# Recognition of an MGS-like domain by a minibinder

The target is the MGS-like domain of the carbamoyl phosphate synthase large chain from Leptospira interrogans serogroup Icterohaemorrhagiae serovar Lai.

Target sequence: DELPSQGTVFVSINDKTKAELLSYIKDLSELGFNLIATSGTHKFLSDNGILSSKINKVYDGIFPTALDYIRENKIHLIINTPLSRVTRDDSFTIRQAAIRFKVPCLTTSNAAKALIKGMVEMKNKGFTIHSLQEIHAMPKIL

Starting binder: GEEEEEEEAEELIAKAMGKAAPEYYKGSKSISIADVVKIFMRLLNFLAEKSGIKKFDLNFYTDSEFEELLKSDDFKADAKEFINEKNQ

Folding the sequences together gives this model.
Amino acid sequence: DELPSQGTVFVSINDKTKAELLSYIKDLSELGFNLIATSGTHKFLSDNGILSSKINKVYDGIFPTALDYIRENKIHLIINTPLSRVTRDDSFTIRQAAIRFKVPCLTTSNAAKALIKGMVEMKNKGFTIHSLQEIHAMPKIL
Amino acid sequence: GEEEEEEEAEELIAKAMGKAAPEYYKGSKSISIADVVKIFMRLLNFLAEKSGIKKFDLNFYTDSEFEELLKSDDFKADAKEFINEKNQ
Repeated sequence: DELPSQGTVFVSINDKTKAELLSYIKDLSELGFNLIATSGTHKFLSDNGILSSKINKVYDGIFPTALDYIRENKIHLIINTPLSRVTRDDSFTIRQAAIRFKVPCLTTSNAAKALIKGMVEMKNKGFTIHSLQEIHAMPKIL
Repeated sequence: GEEEEEEEAEELIAKAMGKAAPEYYKGSKSISIADVVKIFMRLLNFLAEKSGIKKFDLNFYTDSEFEELLKSDDFKADAKEFINEKNQ
């Protein structure tokens, strides 16, 4: 078959975690994923030479937003490290949509670091990581 | 150094994923992002259980418990044991 889709990762990280995640996001980009980001994160990535597409915040009133992309299966992984996990804001709405539409969502910097390093290791072992539709039945290995 | 300890935990998880993935997808090196995350979560919960730490939710949004897990000496020791196990 033809090469599978690269996959799209939505990145929205708070200022506290930007510096520690920078090298990991560079790795994510080098793995071949498309990155989309809200304004503050998009500017940070651009300032550091990482290509990403800007997407509107849910409550900016300008469509399409990250929520629209989640609903349309255009986002395959979410990295969202909000300053507050309980505040009803864009991040809360994004997390609720991720649950409903079964999009993996990582909410701490350490989880993102671990997952991204794992992806790099799997690619080094010859795995191709793609955006294929969620597989309904999981193999049982552990 | 302190940098080595922090990166070591994430490096151990990455190595553990590399060991687990071939068993998960025998005969195929093509894997979805969703399946990578599922391997990650199952591996973390397997190691957390061995370390006596409460398992994480299947829908991993993570919380402070995950960060505490990564700093655990027991978790690091269990991850090293898993990585070094002979495939039997």

All structures here are computed, so every effect on binding is a prediction rather than a measurement.

## The binder's strand and first helix

The first mutant carries M17S, I31Y, V36R and K38I, and is predicted to diminish binding sharply. In the starting design, M17 of helix 1 rests on target G118, strand residue I31 and helix 2 residue V36 share target M122 and I129, and K38 grazes target M138. The mutant cannot be placed reliably, though a charged arginine in that nonpolar patch is a plausible cause. The starting design remains the parent, the best design so far.

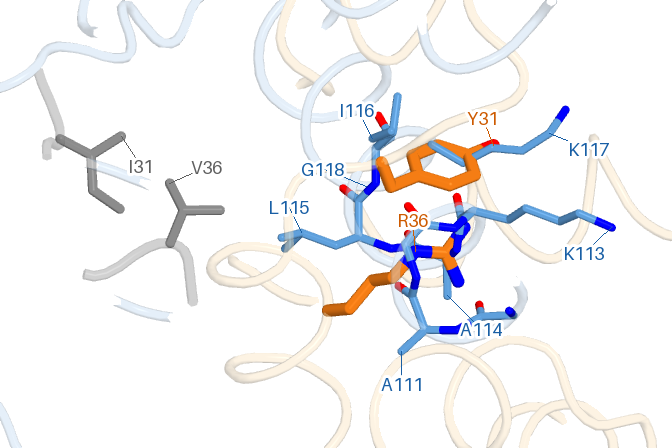
I31Y and V36R overlaid on the parent's pose beside target N110 through G118, with old side chains gray, new ones orange and target residues blue. The close-ups each come from a single predicted structure, whose polar contacts are dashed; the description keeps to bonds found in a majority of the models.

Swapping in E10I, P22L and S28K is predicted to boost binding. On helix 1, I10 gives up glutamate's hydrogen bond to target Y24, but keeps target K113 and A114 and adds N110. L22 reaches target K125 as well as F127, while K28 in the following loop stays peripheral. Broader nonpolar packing probably helps, although no swap is tested alone. All three pass into the new parent.

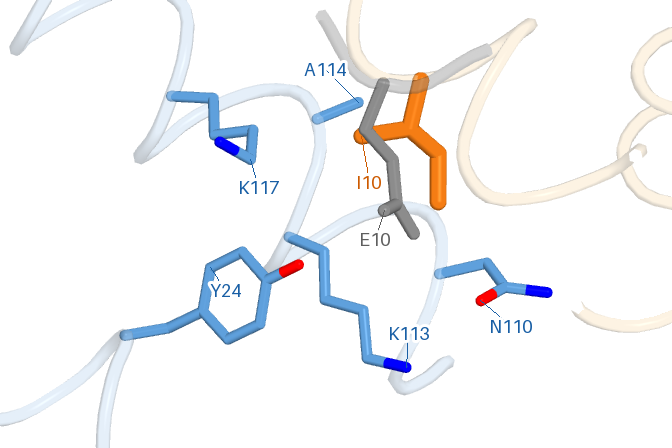
E10I beside target Y24, N110, K113, A114 and K117.

E6F, E11R, K29M and A34F together leave predicted binding about the same. Helix 1 loses the hydrogen bond from E6 to target N110 and the salt bridge from E11 to target K117. Loop residue M29 gains target G126 and keeps its backbone bond to target T128, while F34 on helix 2 makes only glancing contacts. Gains and losses may cancel, and the parent is kept.

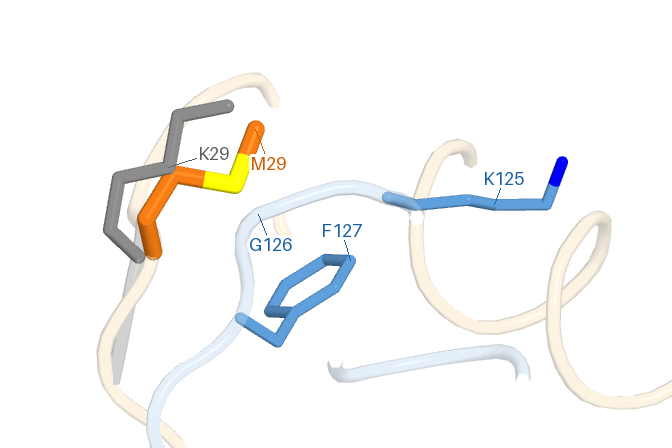
K29M with target K125, G126 and F127.

The mutant with I13L, A21Y, Y24L and E67S is computed to be unfavorable. On helix 1, L13 withdraws from target A114, L24 loses tyrosine's contacts with target M138, P139 and I141, and Y21 finds no partners beyond alanine's. On helix 3, S67 drops a hydrogen bond to target N110. These scattered losses seem to add up.

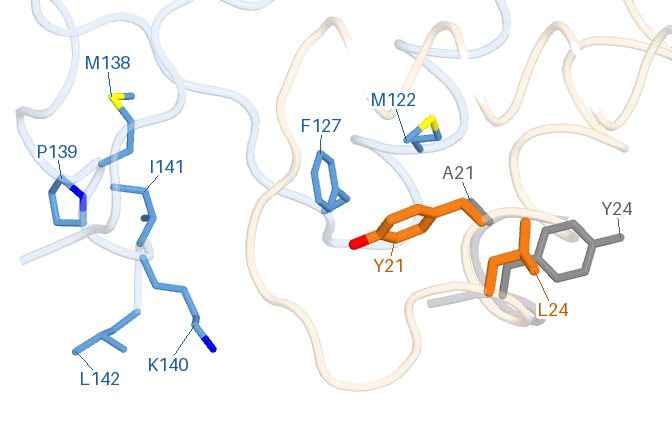
Y24L and A21Y with target M122, F127 and M138 through L142.

I31K, I39R and F46Y are predicted to diminish binding. K31 preserves the strand's backbone bonds to target T128 and H130, but its side chain leaves target F127 and I129 for H136. On helix 2, R39 trades target M122 for M138, and Y46 has no lasting contact. Strand pairing apparently needs the support of nonpolar side chains nearby.

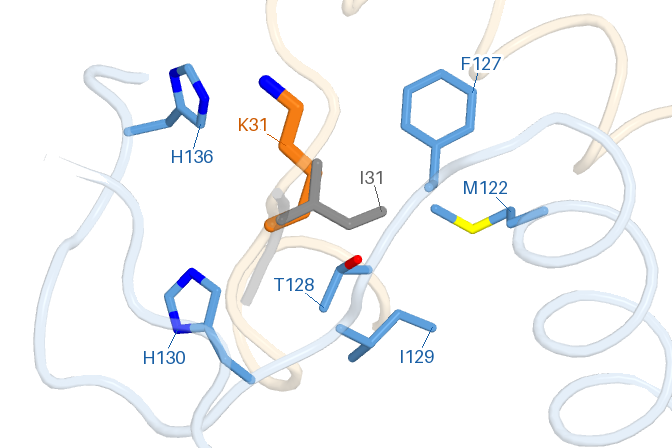
I31K with target M122, F127 through H130, and H136.

Combining A14L, Y24E, D35R and F66Y is computed to be strongly unfavorable. In the parent, A14 lies against target K117, binder Y24 meets the target's C-terminal tail, and F66 of helix 3 covers target N110 and A111. D35 of helix 2 has no regular partner. No dependable arrangement emerges for the mutant, so crowding at position 14 or a poorly accommodated hydroxyl at 66 remains conjecture.

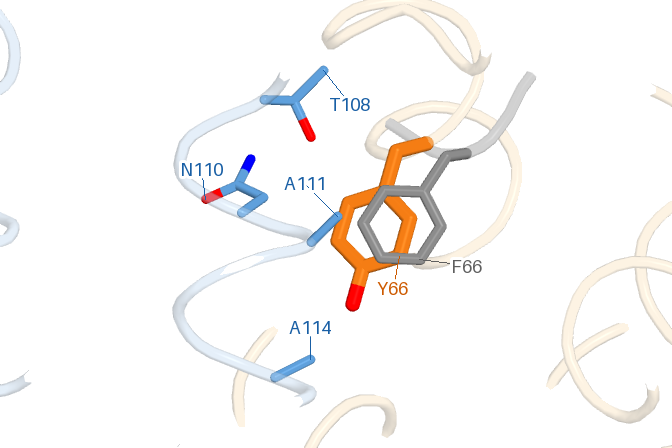
F66Y near target T108, N110, A111 and A114.

Predicted binding hardly changes with E6S, E11Q and S32T. The hydrogen bond to target N110 and the salt bridge to target K117 disappear again, while strand residue T32, with its extra methyl group, settles against target L132. The two helix 1 glutamates thus look dispensable, perhaps because water competes for their partners. None of these swaps is carried forward.

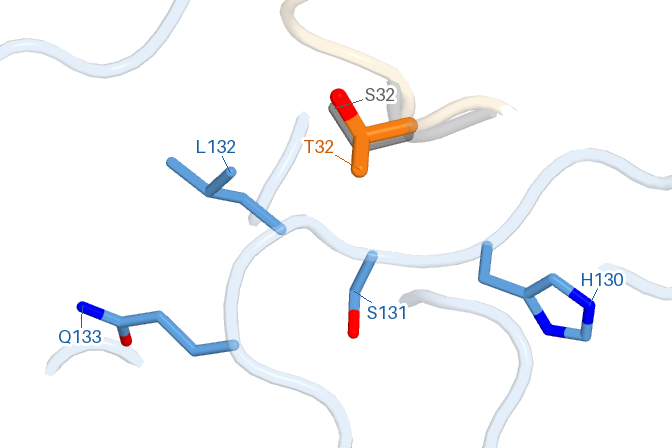
S32T alongside target H130, S131, L132 and Q133.

## The second and third helices and the strand

L43A, F46N and E67V make a mutant that is computed to be unfavorable. Valine cannot reproduce the hydrogen bond from E67 to target N110. L43 and F46 of helix 2 have little contact with the target to lose, so any cost of shrinking them may lie within the binder's own fold.

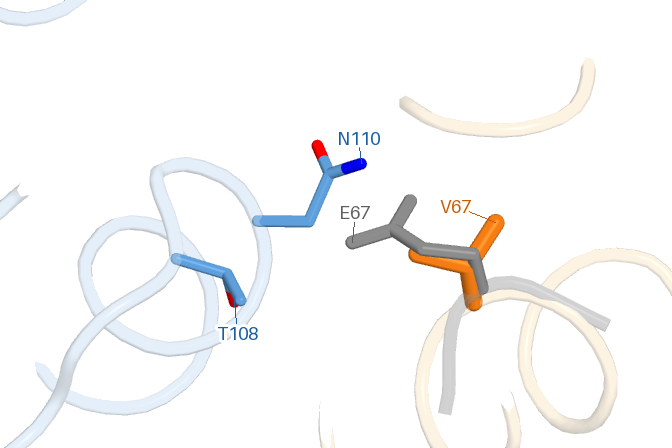
E67V next to target T108 and N110.

The swaps I31D, I39W and F60V are predicted to diminish binding greatly. D31 loses target F127 and I129, W39 loses target M122, and loop residue V60 loses target I99. The binder shifts, and its K29 no longer pairs with the backbone of target T128. Aspartate is charged and a poor strand former, which makes it a likely contributor, although the bulky tryptophan could also interfere.

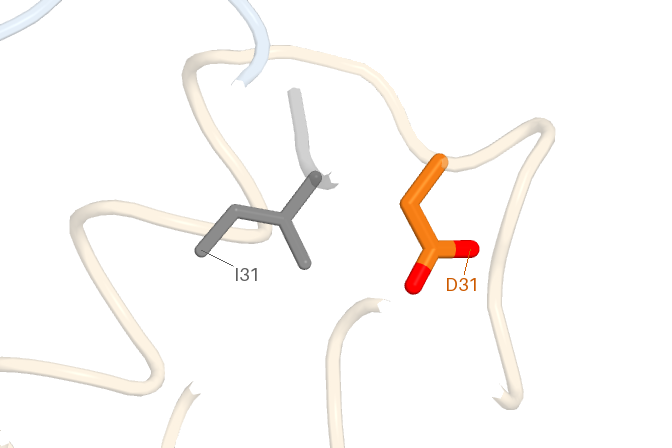
I31D with the parent overlaid on the mutant's pose, and no target residue near enough to draw.

A14F, Y24K and L43W are computed to be highly unfavorable. F14 extends from target K117 to E121, while nearby binder E11 loses its salt bridge. K24 lets go of the target's tail, and W43, like leucine before it, stays off the target. Both mutants that enlarge A14 fare badly, but both also put a charge at binder position 24, so the causes cannot be separated.

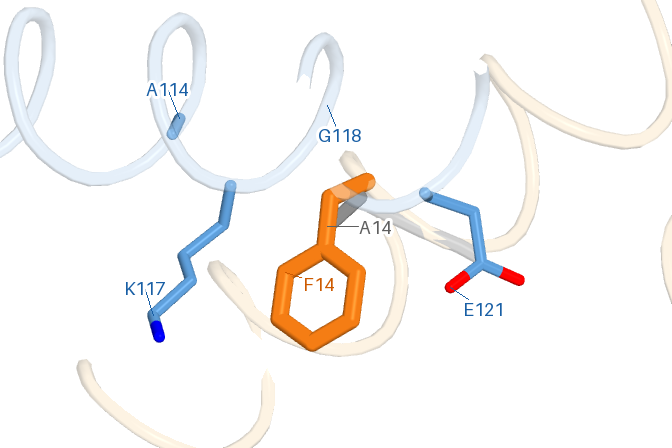
A14F facing target A114, K117, G118 and E121.

With Y24F, I31F and F66K, binding is predicted to diminish. F31 retains the strand pairing and target F127, exchanging target I129 for M122. F24 loses the target's tail, and K66 only brushes target A111, where phenylalanine covers both that residue and N110. These losses seem likelier causes than the nonpolar swap in the strand.

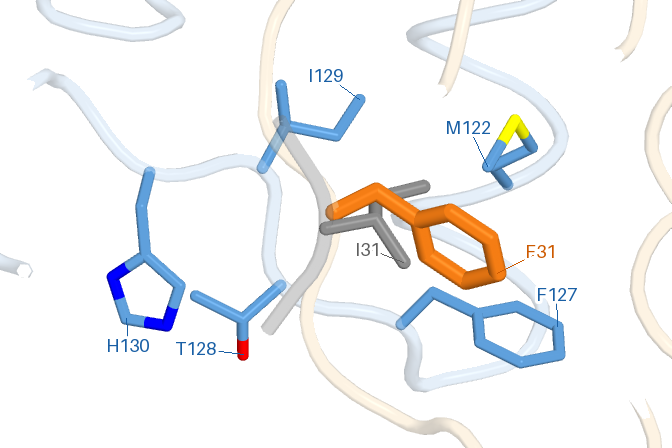
I31F with target M122 and F127 through H130.

The set K28S, I33L, F46I and F60E is computed to be roughly neutral. At the start of helix 2, L33 keeps target F33, H76 and the backbone bond to H130, and adds target L77 and I129. E60 loses target I99, while positions 28 and 46 have little contact before or after. The extra packing may offset the loss, and the parent stands.

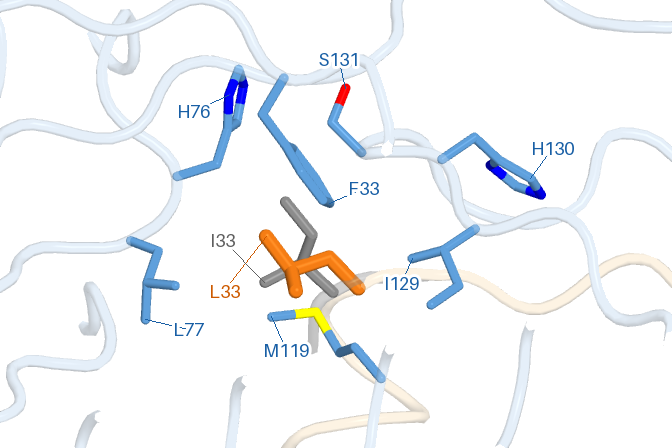
I33L among target F33, H76, L77, M119, I129 and H130.

E6I, S30T, I31L and L58P are computed to be favorable. In the strand, T30 now rests on target H130, and L31 contacts target M122 and F127 in place of F127 and I129, with its backbone bonds intact. I6 gives up the hydrogen bond to target N110, and loop position 58 remains off the target. Threonine's preference for strands and leucine's different branching may improve the fit, though neither is isolated. This mutant becomes the parent.

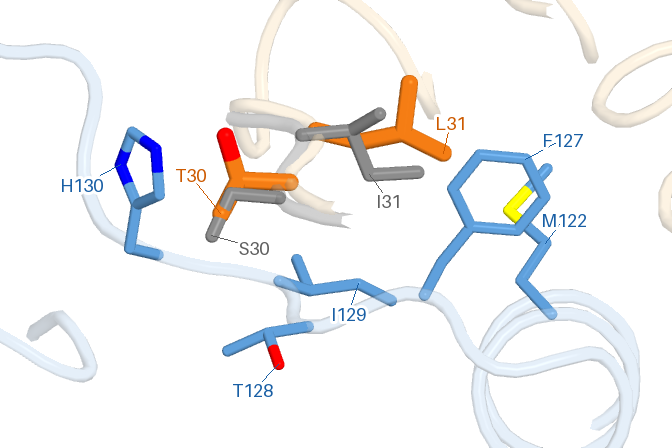
I31L and S30T against target M122 and F127 through H130.

## The target helix around N110 and the flanking loops

A mutant bearing I6M, I10T and F66Y is predicted to diminish binding severely. M6 gains packing against target N110 as T10 loses it, and Y66 keeps phenylalanine's partners, target N110 and A111. Such modest contact changes do not explain so large an effect. One possibility is that the new hydroxyls at 10 and 66 are costly to shield from water.

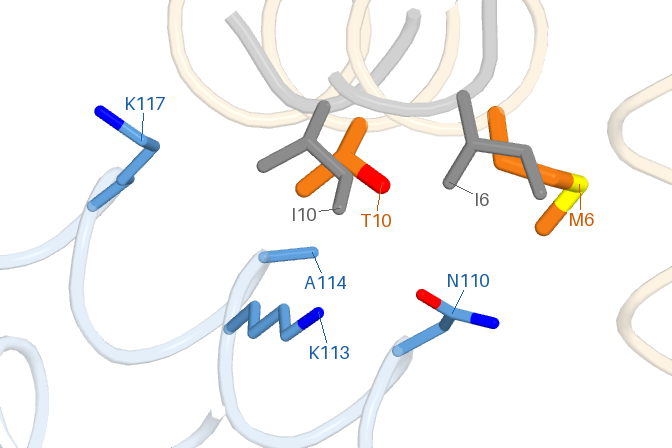
I10T and I6M beside target N110, K113, A114 and K117.

E11D, K29F, F40A and L70H are together computed to be unfavorable. D11 preserves the salt bridge, and F29 gains target G126 and F127. However, F40 of helix 2 spans target A111, A114 and L115, whereas alanine scarcely reaches L115, and H70 of helix 3 loses target N110. A gap left by the ring at 40 plausibly outweighs the gain in the loop.

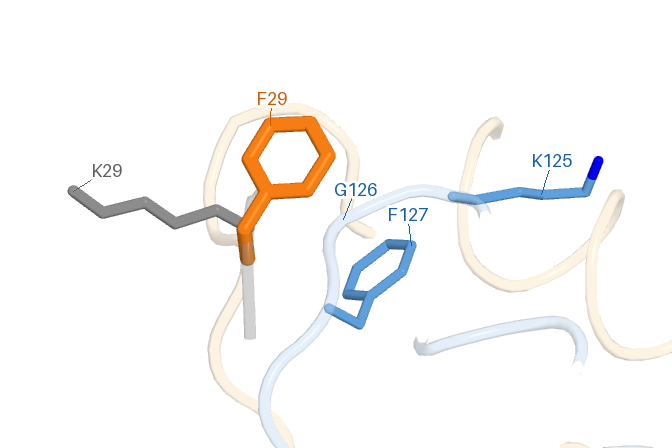
K29F next to target K125, G126 and F127.

Little change in binding is predicted for L22K, E49K and D63E. On helix 3, the longer E63 keeps target T108 and adds hydrogen bonds to target S109 and N110. K22 holds target K125 but loses F127, and position 49 of helix 2 stays out of contact. The new bonds may merely repay the lost packing and the cost of displacing water, and the parent is retained.

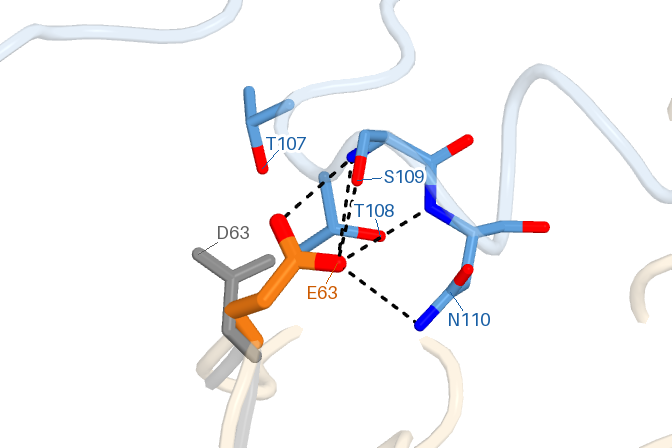
D63E with target T107, T108, S109 and N110.

Introducing E11H, M17Y, K28P and F66H is computed to be very unfavorable. H11 loses the salt bridge, P28 its light touch on target F127, and H66 its contact with target N110. Y17 keeps target G118 and M122 but loses L115. The binder also shifts, and V36, I39 and F40 each shed a contact. A rigid ring may fit over target G118 less well than flexible methionine, though the other swaps could share the blame.

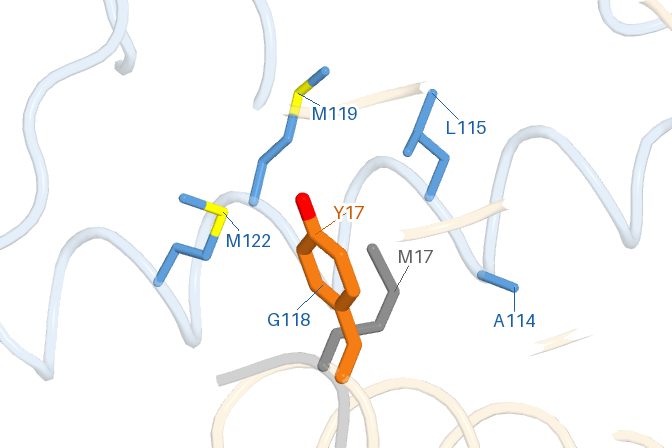
M17Y with target A114, L115, G118, M119 and M122.

The combination I6N, I10T, I33M and Y61N is predicted to diminish binding. N6 gains target N110, but T10 retains only target A114. M33 trades packing on target H76 and H130 for M119, and loop residue N61 leaves target T108 and A111 for I99. New hydrogen bonds from binder E67 apparently cannot make up for thinner nonpolar coverage of the target helix.

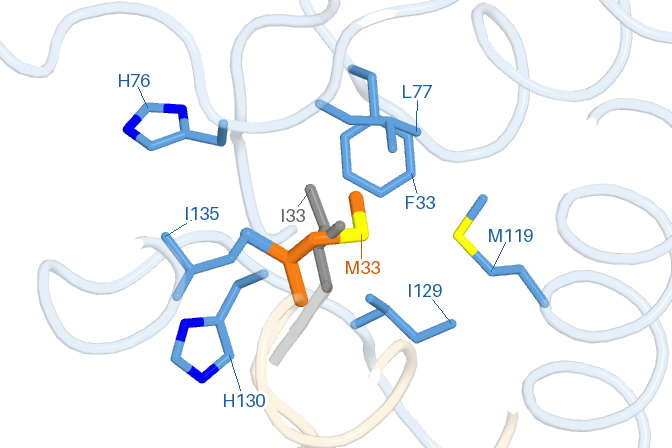
I33M among target F33, H76, L77, M119 and H130.

## The interface as a whole

The best design carries E6I, E10I, P22L, S28K, S30T, I31L and L58P. Together they are predicted to boost binding greatly over the start, with a confidently modeled interface.

Final binder: GEEEEIEEAIELIAKAMGKAALEYYKGKKTLSIADVVKIFMRLLNFLAEKSGIKKFDPNFYTDSEFEELLKSDDFKADAKEFINEKNQ

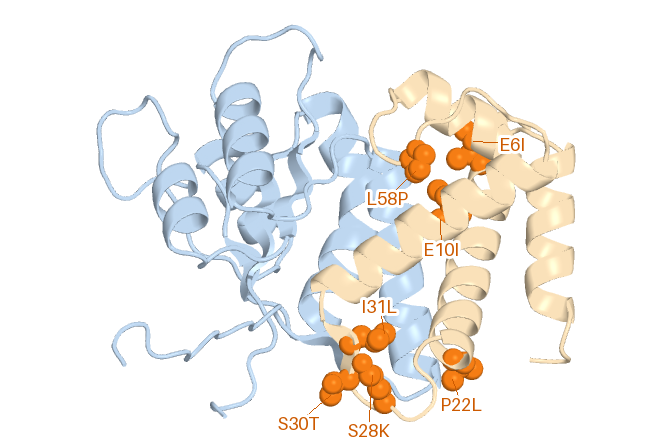
The final complex, with the target pale blue, the binder pale orange and side chains that differ from the start as orange spheres.

The predictions favor a short binder strand paired with the backbone of target T128 and H130 and backed by nonpolar side chains. The best design has threonine at 30 and leucine at 31, while M17, A21, L22, V36 and I39 help cover target M122 and F127. Isoleucine or leucine at binder position 33 suits the patch at target F33, H76 and L77.

They also favor nonpolar coverage of the target helix from N110 to G118, supplied by aliphatic I10, I13, V37 and L70, small A14, flexible M17 and aromatic F40, Y61 and F66. Binder positions 6, 11, 28 and 29 appear tolerant, and extra hydrogen bonds from position 63 bring no evident net gain.

The modeled outcomes argue against charge at 31, 36 or 39, bulk at 14, threonine at 10, alanine at 40, more polar replacements for F66, and removal of binder Y24. Each warning rests on mutants with several swaps, so it marks a likely liability rather than an isolated cause.